Engineer: The target is a DUF2218 domain-containing protein from Alphaproteobacteria: MNPAQSDVATPHASRYLSQLLKHFAHKLPVEMEEGSGRIAFPAGVCSLAAEPDVLHMRVDAVDDAECGRLMNVVERHLVRFAFRETLSVDWRTAAWSTEP

The starting binder is an antibody Fv: VH: EVQLVESGGGLVQPGGSLRLSCAASGFTSSHDYIHWVRQSPGKGLEWVARIKLGNGATRYADSVKGRFTISADTSKNTAYLQMNSLRAEDTAIYYCSRVLGLRYPNFEYWGQGTLVTVSS VL: DIQMTQSPILLSASVGDRVTITCRASQDIQVVLAWYQQRTNGSPRLLIYSASRLLSGVPSRFSGSRSGTDFTLTISSLQPEDIADYYCQQGLRFPLTFGAGTKVEIK

The two are predicted to dock like this:
């Protein structure tokens, strides 16, 4: 999967978004906007958007192996921040262009 | 399929004003961005401005800040670039581009461009 | 601002040649680099995003690579339809910035 996307059902999407962006900003370039953000990793990128009941996560990387590593990194941090609930984090191949 | 059509270009004197339009033919998400990028023989491709459609958040290149205003009417799938206090160096083909949702700005969708000429 | 230095400005090559265009960022941009093709009288067309990822529908003779802040667009076997201007663009930080372009022509 590259790009890969996960739409995580949670009432705490905005909190997790902020936690993820702040955590990675210590070492990596991070763009923070209202309700969204992006993290530039050495071999890929992670894009995030929060809606009231869903956290949207997208990753892409230079190759499939690096994309898999990035999915695992982002998922593990998200699950760690979500210590008070059990999240269902399911990844799927993302369309490069999505028409609603 | 996403299509973009720029309009409103023309000949204008220095100090004049012009309003460009960028009409999108596809569905526009609140997470999408519209960018303006211009192209001139002297400066090549130059990013000008962008707007986030869902909340109206804007950013501008320093060369146009205070003179240009980007806006959008999401009910019409249209973005606008109001250009005031035009200078000769603003002469360019102006393109709009749509950047989808969760991406870093990769300009995947471009219109055909509209020519702005600022000359006496 | 992040300056994108692109070379060469003009590249003359024969059909079938391997063509290499380079782009250097003045600061670390990770992999947030795109390549565009622009044919005469056309709008820019996105070829490559994230330094090395080909957009769907782009011929496989195009490839992109990165070494630090140096980025390369390669056409493995130049075709007549590849005559165009090519631009790199960094997307990491505002203002978004482009290279000055490389004109590719057939000698």
């Amino acid at each position: 999967m590259n790009p890969a996307q996960s739409d995580v059902a949670t009432p705490h999407a905005s909190r997790y978004l902020s936690q993820l962006l702040k955590h990675f900003a210590h070492k990596l370039p991070v763009e923070m906007e209202e309700g969204s953000g992006r993290i530039a990793f050495p071999a890929g990128v992670c894009s995030l958007a929060a809606e009231p009941d869903v956290l949207h996560m997208r990753v892409d990387a230079v190759d499939d192996a690096e994309c898999g590593r990035l999915m695992n990194v982002v998922e593990r941090h998200l699950v760690r921040f979500a210590f008070r609930e059990t999240l269902s984090v399911d990844w799927r191949t993302a369309a490069w262009s999505t028409e609603p | 399929e996403v299509q973009l059509v720029e309009s409103g270009g023309g000949l204008v004197q220095p100090g004049g004003s012009l309003r460009l339009s960028c009409a999108a033919s596809g569905f526009t998400s609140s997470h999408d961005y519209i960018h303006w990028v211009r192209q001139s023989p002297g400066k090549g491709l130059e990013w000008v401005a962008r707007i986030k459609l869902g909340n109206g958040a804007t950013r501008y290149a320093d060369s146009v800040k205070g003179r240009f205003t980007i806006s959008a009417d999401t009910s019409k799938n249209t973005a606008y670039l109001q250009m005031n206090s035009l200078r000769a160096e603003d002469t360019a083909i102006y393109y709009c581009s749509r950047v989808l949702g969760l991406r870093y700005p990769n300009f995947e969708y471009w219109g055909q461009g509209t020519l702005v000429t600022v000359s006496s | 601002d992040i300056q994108m230095t692109q070379s060469p400005i003009l590249l003359s090559a024969s059909v079938g040649d391997r063509v290499t265009i380079t782009c250097r960022a003045s600061q670390d941009i990770q992999v947030v680099l795109a390549w565009y093709q622009q044919r005469t009288n056309g709008s820019p067309r996105l070829l490559i995003y994230s330094a090395s990822r080909l957009l769907s529908g782009v011929p496989s003779r195009f490839s992109g690579s990165r070494s630090g802040t140096d980025f390369t667009l390669t056409i493995s076997s130049l075709q007549p339809e590849d005559i165009a201007d090519y631009y790199c663009q960094q997307g990491l930080r505002f203002p978004l910035t482009f290279g000055a372009g490389t004109k590719v022509e057939i000698k």

How does it sit?

Analyst: Every structure and outcome here is computed rather than measured. Numbering is sequential along each chain; HC and LC mark the antibody's heavy and light chains, and unmarked residues are the target's.

The heavy chain's CDR3 lies across the target's strands, with HC L102 against A49, H56 and R58. HC R50 and HC R59 form salt bridges with E33 and E31, respectively. The light chain covers P29, A40 through G44, and V62, and both chains touch W96.

Engineer: What does LC V31D + LC Y49R + LC R53S do?

Analyst: LC V31 touches A43, G44 and V62, LC Y49 touches W96, and LC R53 touches V62. Predicted binding is greatly reduced. No reliable pose emerges, so blaming new charges at nonpolar contacts is only a guess.

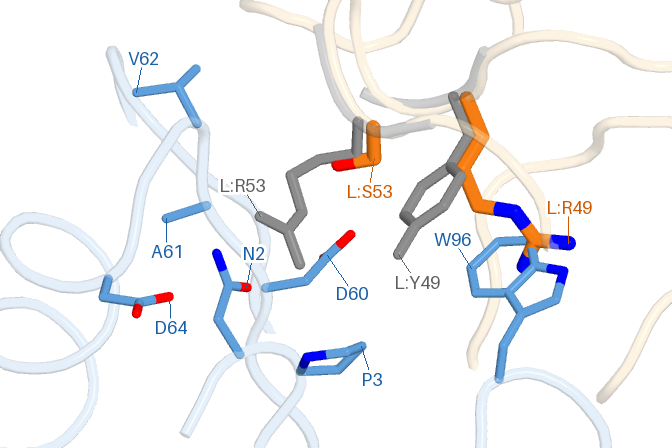
LC R53S + LC Y49R overlaid on the starting pose near D60, V62 and W96, with old side chains gray, new ones orange and target residues blue. These views use one predicted model apiece and draw its polar contacts as dashes; some don't hold up in repeat predictions, and the text doesn't count them.

Engineer: And HC R103L + HC Y104W?

Analyst: HC R103 lies against R58 and W96, hydrogen-bonding to the latter's backbone, while HC Y104 touches R38 and V45. Predicted affinity increases, making this the baseline, the design that subsequent mutants build on. The leucine keeps both packing partners and the tryptophan keeps R38. Removing a positive charge beside R58 may help, but neither replacement is isolated.

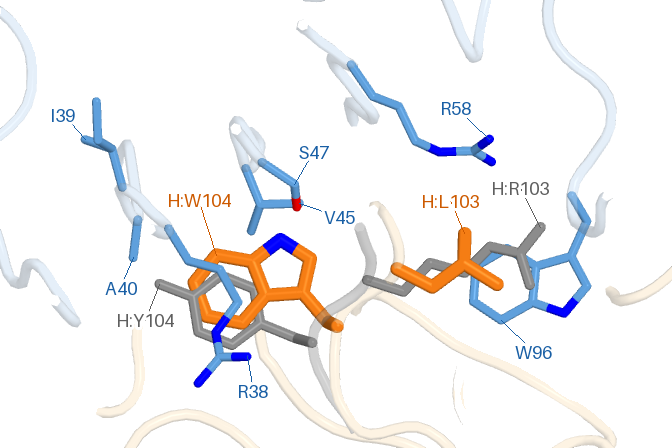
HC R103L + HC Y104W near R38, V45, R58 and W96.

Engineer: What about LC R53K?

Analyst: In this baseline, the arginine touches N2 and V62 and hydrogen-bonds to the N2 backbone. The replacement is expected to hurt. Lysine bonds to N2 and the A61 backbone but loses the packing, which arginine's flat end probably supplies better.

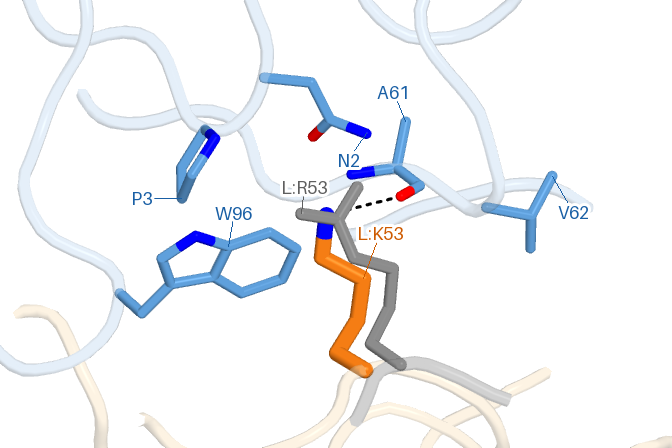
LC R53K near N2, A61 and V62.

Engineer: How does HC K52R + LC L92M fare?

Analyst: HC K52 hydrogen-bonds to S36 and the E34 backbone, and LC L92 rests on P29. The pair is predicted to destabilize the complex. Those contacts persist, with arginine adding G35 and methionine A40, but LC Q30 leaves P29. The longer side chains may disturb their neighbours.

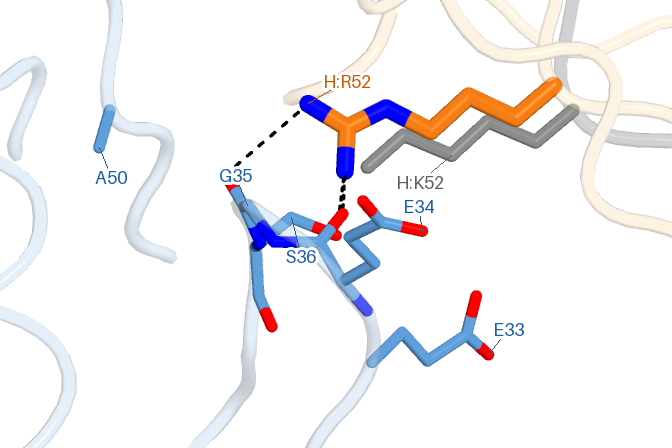
HC K52R near E34, G35 and S36.

Engineer: And HC E108H?

Analyst: The glutamate lies against W96 and hydrogen-bonds to it. Predicted binding is essentially unchanged, so the baseline stays. Histidine keeps only the packing, and bonds from HC Y33 to E33 and HC Y109 to S97 also disappear. The contacts don't explain why this is tolerated.

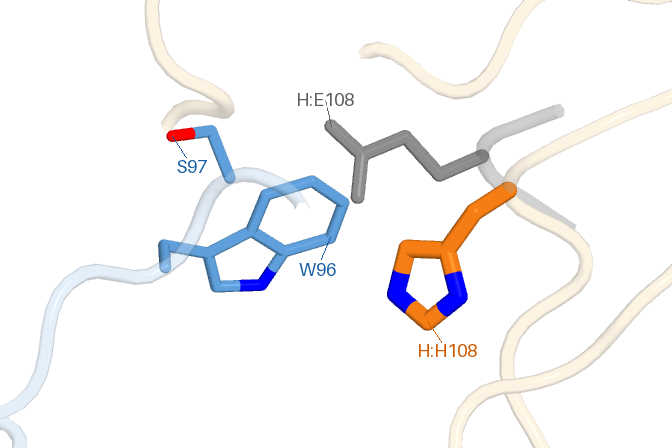
HC E108H beside W96 and S97.

Engineer: What about HC E108D?

Analyst: It starts from the same W96 contacts, and predicted affinity decreases. Aspartate still packs but seems too short for the hydrogen bond. Histidine lacks that bond too, so the cost may come from a negative charge left unpartnered.

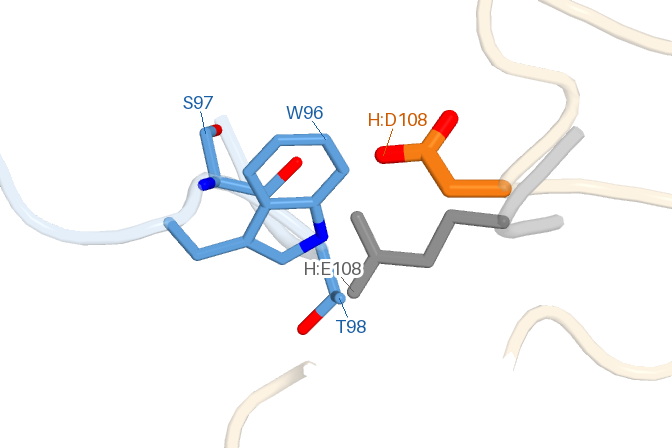
HC E108D beside W96, S97 and T98.

Engineer: What happens with HC L100N + HC Y109F + LC L92M?

Analyst: HC L100 touches S97 and T98, HC Y109 hydrogen-bonds to S97, and LC L92 touches P29. Predicted binding is reduced. Asparagine makes no lasting contact, phenylalanine only grazes S97, and methionine again adds A40 as LC Q30 leaves P29. Lost packing on either chain could be responsible.

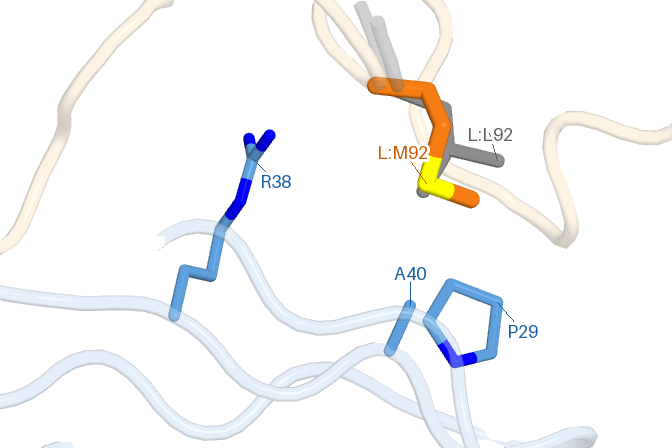
LC L92M near P29, R38 and A40.

Engineer: And HC Y109F + LC Y49K?

Analyst: These tyrosines meet S97 and W96, respectively. The combination is expected to hurt. Phenylalanine loses the S97 bond. Lysine gains a salt bridge to D60 and a bond to the W96 backbone, but approaches positive R58, and several heavy-chain contacts with W96 vanish. Repulsion and lost packing plausibly outweigh the gains.

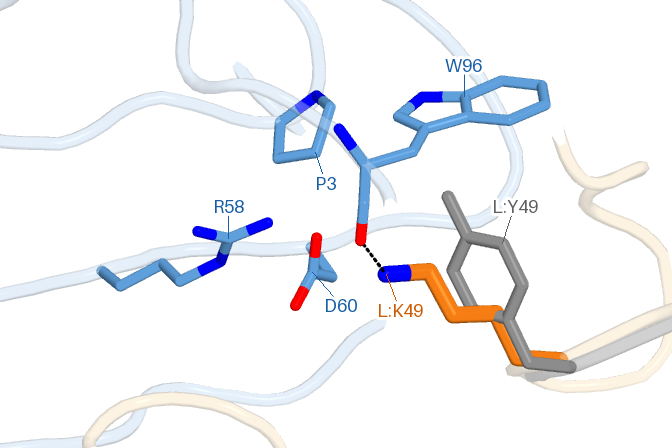
LC Y49K near R58, D60 and W96.

Engineer: How about HC F27M + HC R50Y + HC N55E?

Analyst: HC F27 has no stable target contact, HC R50 pairs with E33, and HC N55 brushes E34. Predicted affinity decreases sharply. Tyrosine offers E33 only a hydrogen bond, glutamate sits near acidic E34, and methionine grazes E99. Poorer charge matching is a likely cause, though the replacements aren't separated.

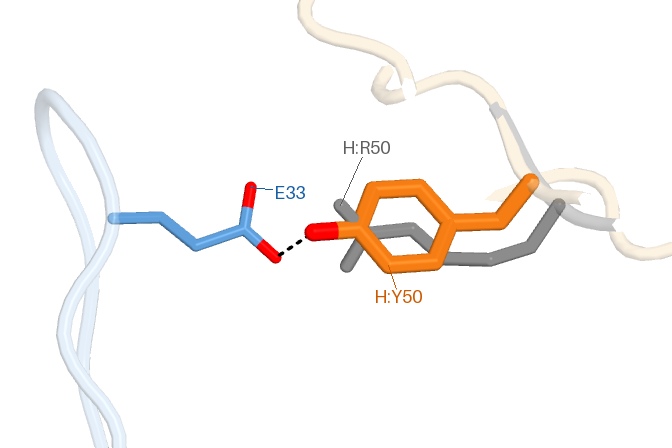
HC R50Y beside E33.

Engineer: What does HC L102A do?

Analyst: The leucine nestles against S47, L48, H56 and R58, its backbone bonded to S47. This replacement is predicted to destabilize the complex severely. Alanine merely skims S47 and L48, and HC N106 and HC E108 lose W96, suggesting that leucine's bulk anchors the whole loop.

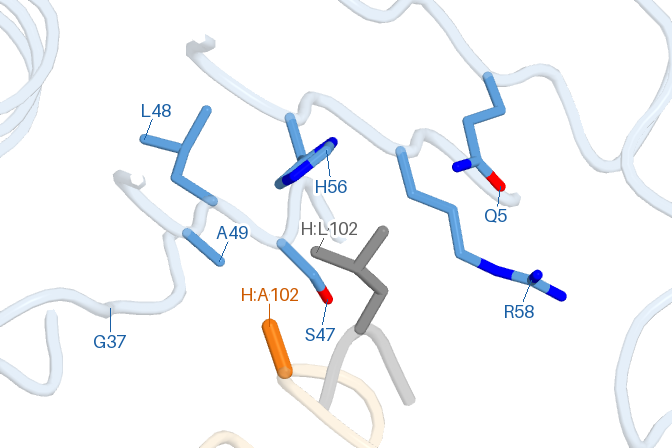
HC L102A near S47, L48, H56 and R58.

Engineer: And LC S52N?

Analyst: The serine scarcely reaches V62. Predicted binding is improved, and this mutant becomes the baseline. Asparagine packs against V62 and hydrogen-bonds to its backbone, probably thanks to the amide's longer reach.

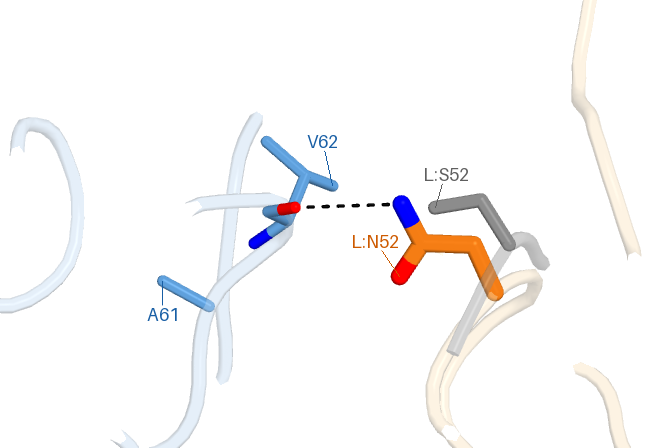
LC S52N beside A61 and V62.

Engineer: What about HC Y33F?

Analyst: The tyrosine touches E33 and hydrogen-bonds to it and S36. The replacement is expected to help and joins the baseline. Phenylalanine makes no persistent contact, but HC R50 now packs against E33 and HC R59 gains a salt bridge to it. Removing the hydroxyl may free E33 for the arginines.

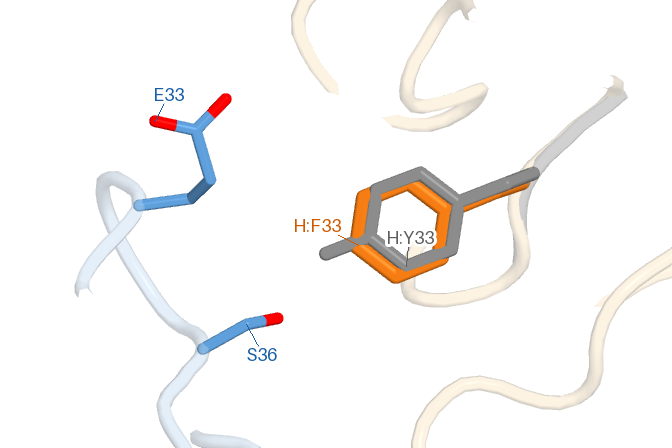
HC Y33F beside E33 and S36.

Engineer: How does HC L103R + HC W104F + LC Q30Y fare?

Analyst: HC L103 touches R58 and W96, HC W104 now spans E31, E33 and S36 through R38, and LC Q30 touches P29 and A40. Predicted affinity increases, so all three enter the baseline. The arginine returns beside R58, phenylalanine touches only E31, and tyrosine adds F41 and P42. That broader aromatic contact may offset the restored repulsion, but the credit belongs to the set.

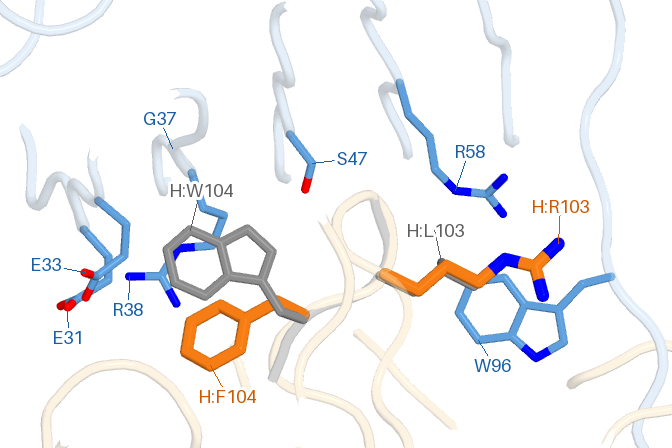
HC W104F + HC L103R near E31, R38, R58 and W96.

Engineer: And LC V31Q + LC L92Q?

Analyst: LC V31 sits on A43 and G44, while LC L92 touches P29 and bonds through its backbone to R38. Predicted binding is greatly reduced, with no trustworthy pose. Polar glutamines may suit these nonpolar spots poorly.

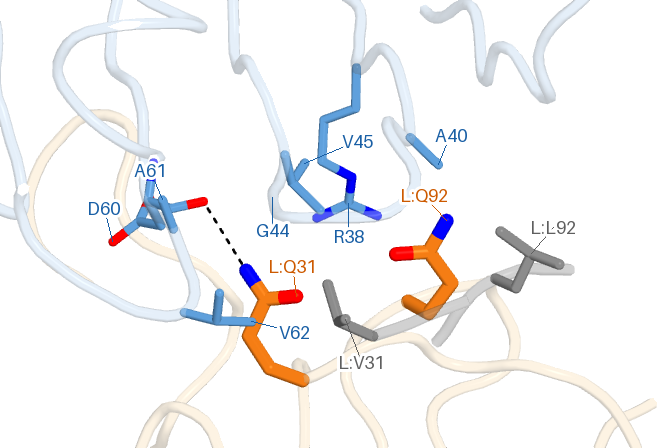
LC V31Q + LC L92Q near R38, A40, G44 and V62.

Engineer: What happens with LC Y30R + LC L55A?

Analyst: LC Y30 covers P29 and A40 through P42, and LC L55 touches W96. The pair is expected to hurt badly. Its pose is too uncertain to read, though losing hydrophobic packing at either site could explain the result.

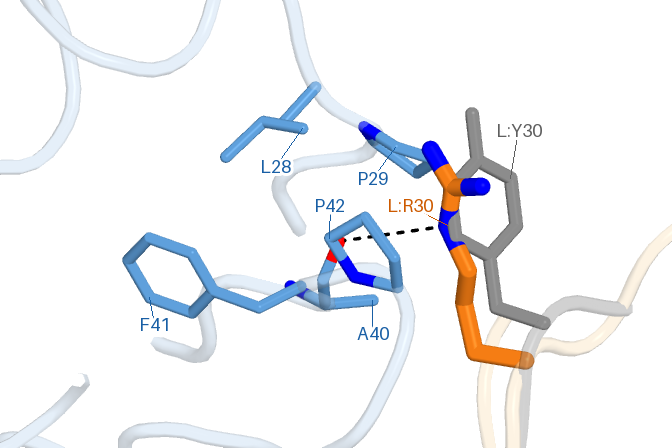
LC Y30R near P29, A40, F41 and P42.

Engineer: And LC L92F?

Analyst: The leucine rests on P29, its backbone bonded to R38. Predicted affinity decreases steeply. Phenylalanine keeps that bond but trades P29 for A40, while HC K52 loses its bonds to E34 and S36. The bulky ring may shift the whole binder.

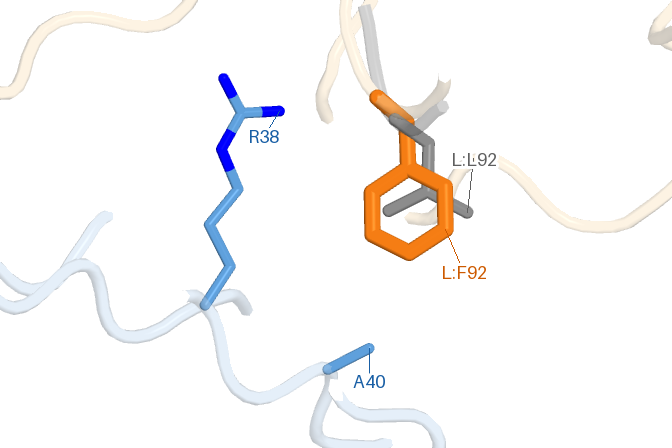
LC L92F near R38 and A40, with the baseline binder laid onto the mutant's pose.

Engineer: Which design comes out best overall?

Analyst: The one carrying HC Y33F + HC Y104F + LC Q30Y + LC S52N relative to the start. Its predicted binding is greatly improved, and its interface is modelled with confidence: VH: EVQLVESGGGLVQPGGSLRLSCAASGFTSSHDFIHWVRQSPGKGLEWVARIKLGNGATRYADSVKGRFTISADTSKNTAYLQMNSLRAEDTAIYYCSRVLGLRFPNFEYWGQGTLVTVSS VL: DIQMTQSPILLSASVGDRVTITCRASQDIYVVLAWYQQRTNGSPRLLIYSANRLLSGVPSRFSGSRSGTDFTLTISSLQPEDIADYYCQQGLRFPLTFGAGTKVEIK

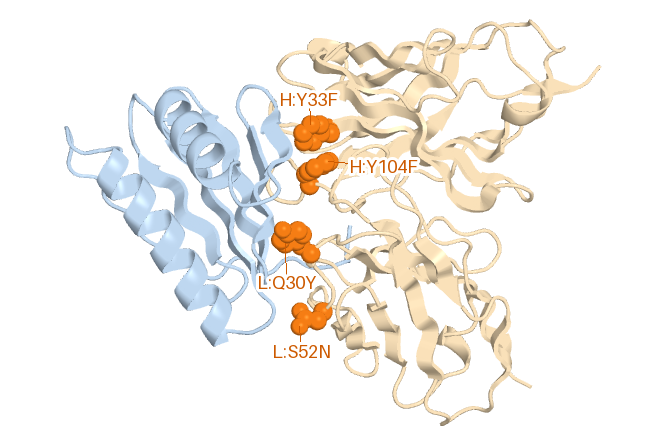
The final complex, with the target pale blue, the binder pale orange and side chains that differ from the start as orange spheres.

Engineer: So what does this target want from a binder?

Analyst: The predictions favor a leucine anchor at HC 102 against S47, L48, H56 and R58. They favor arginines at HC 50 and HC 59 facing acidic E31 and E33, with phenylalanine over tyrosine at nearby HC 33. Asparagine at LC 52 suits V62, arginine at LC 53 suits N2, and leucine at LC 92 suits P29.

Less directly, combined replacements point to an aromatic ring at LC 30, a small hydrophobic side chain at LC 31, and keeping LC Y49 and LC L55 around W96.

The predictions disfavor shrinking the anchor, a bulky ring at LC 92, aspartate at HC 108 and, more tentatively, polar or charged groups at the nonpolar contacts. An added hydrogen bond or salt bridge is not expected to help when the surrounding packing is lost.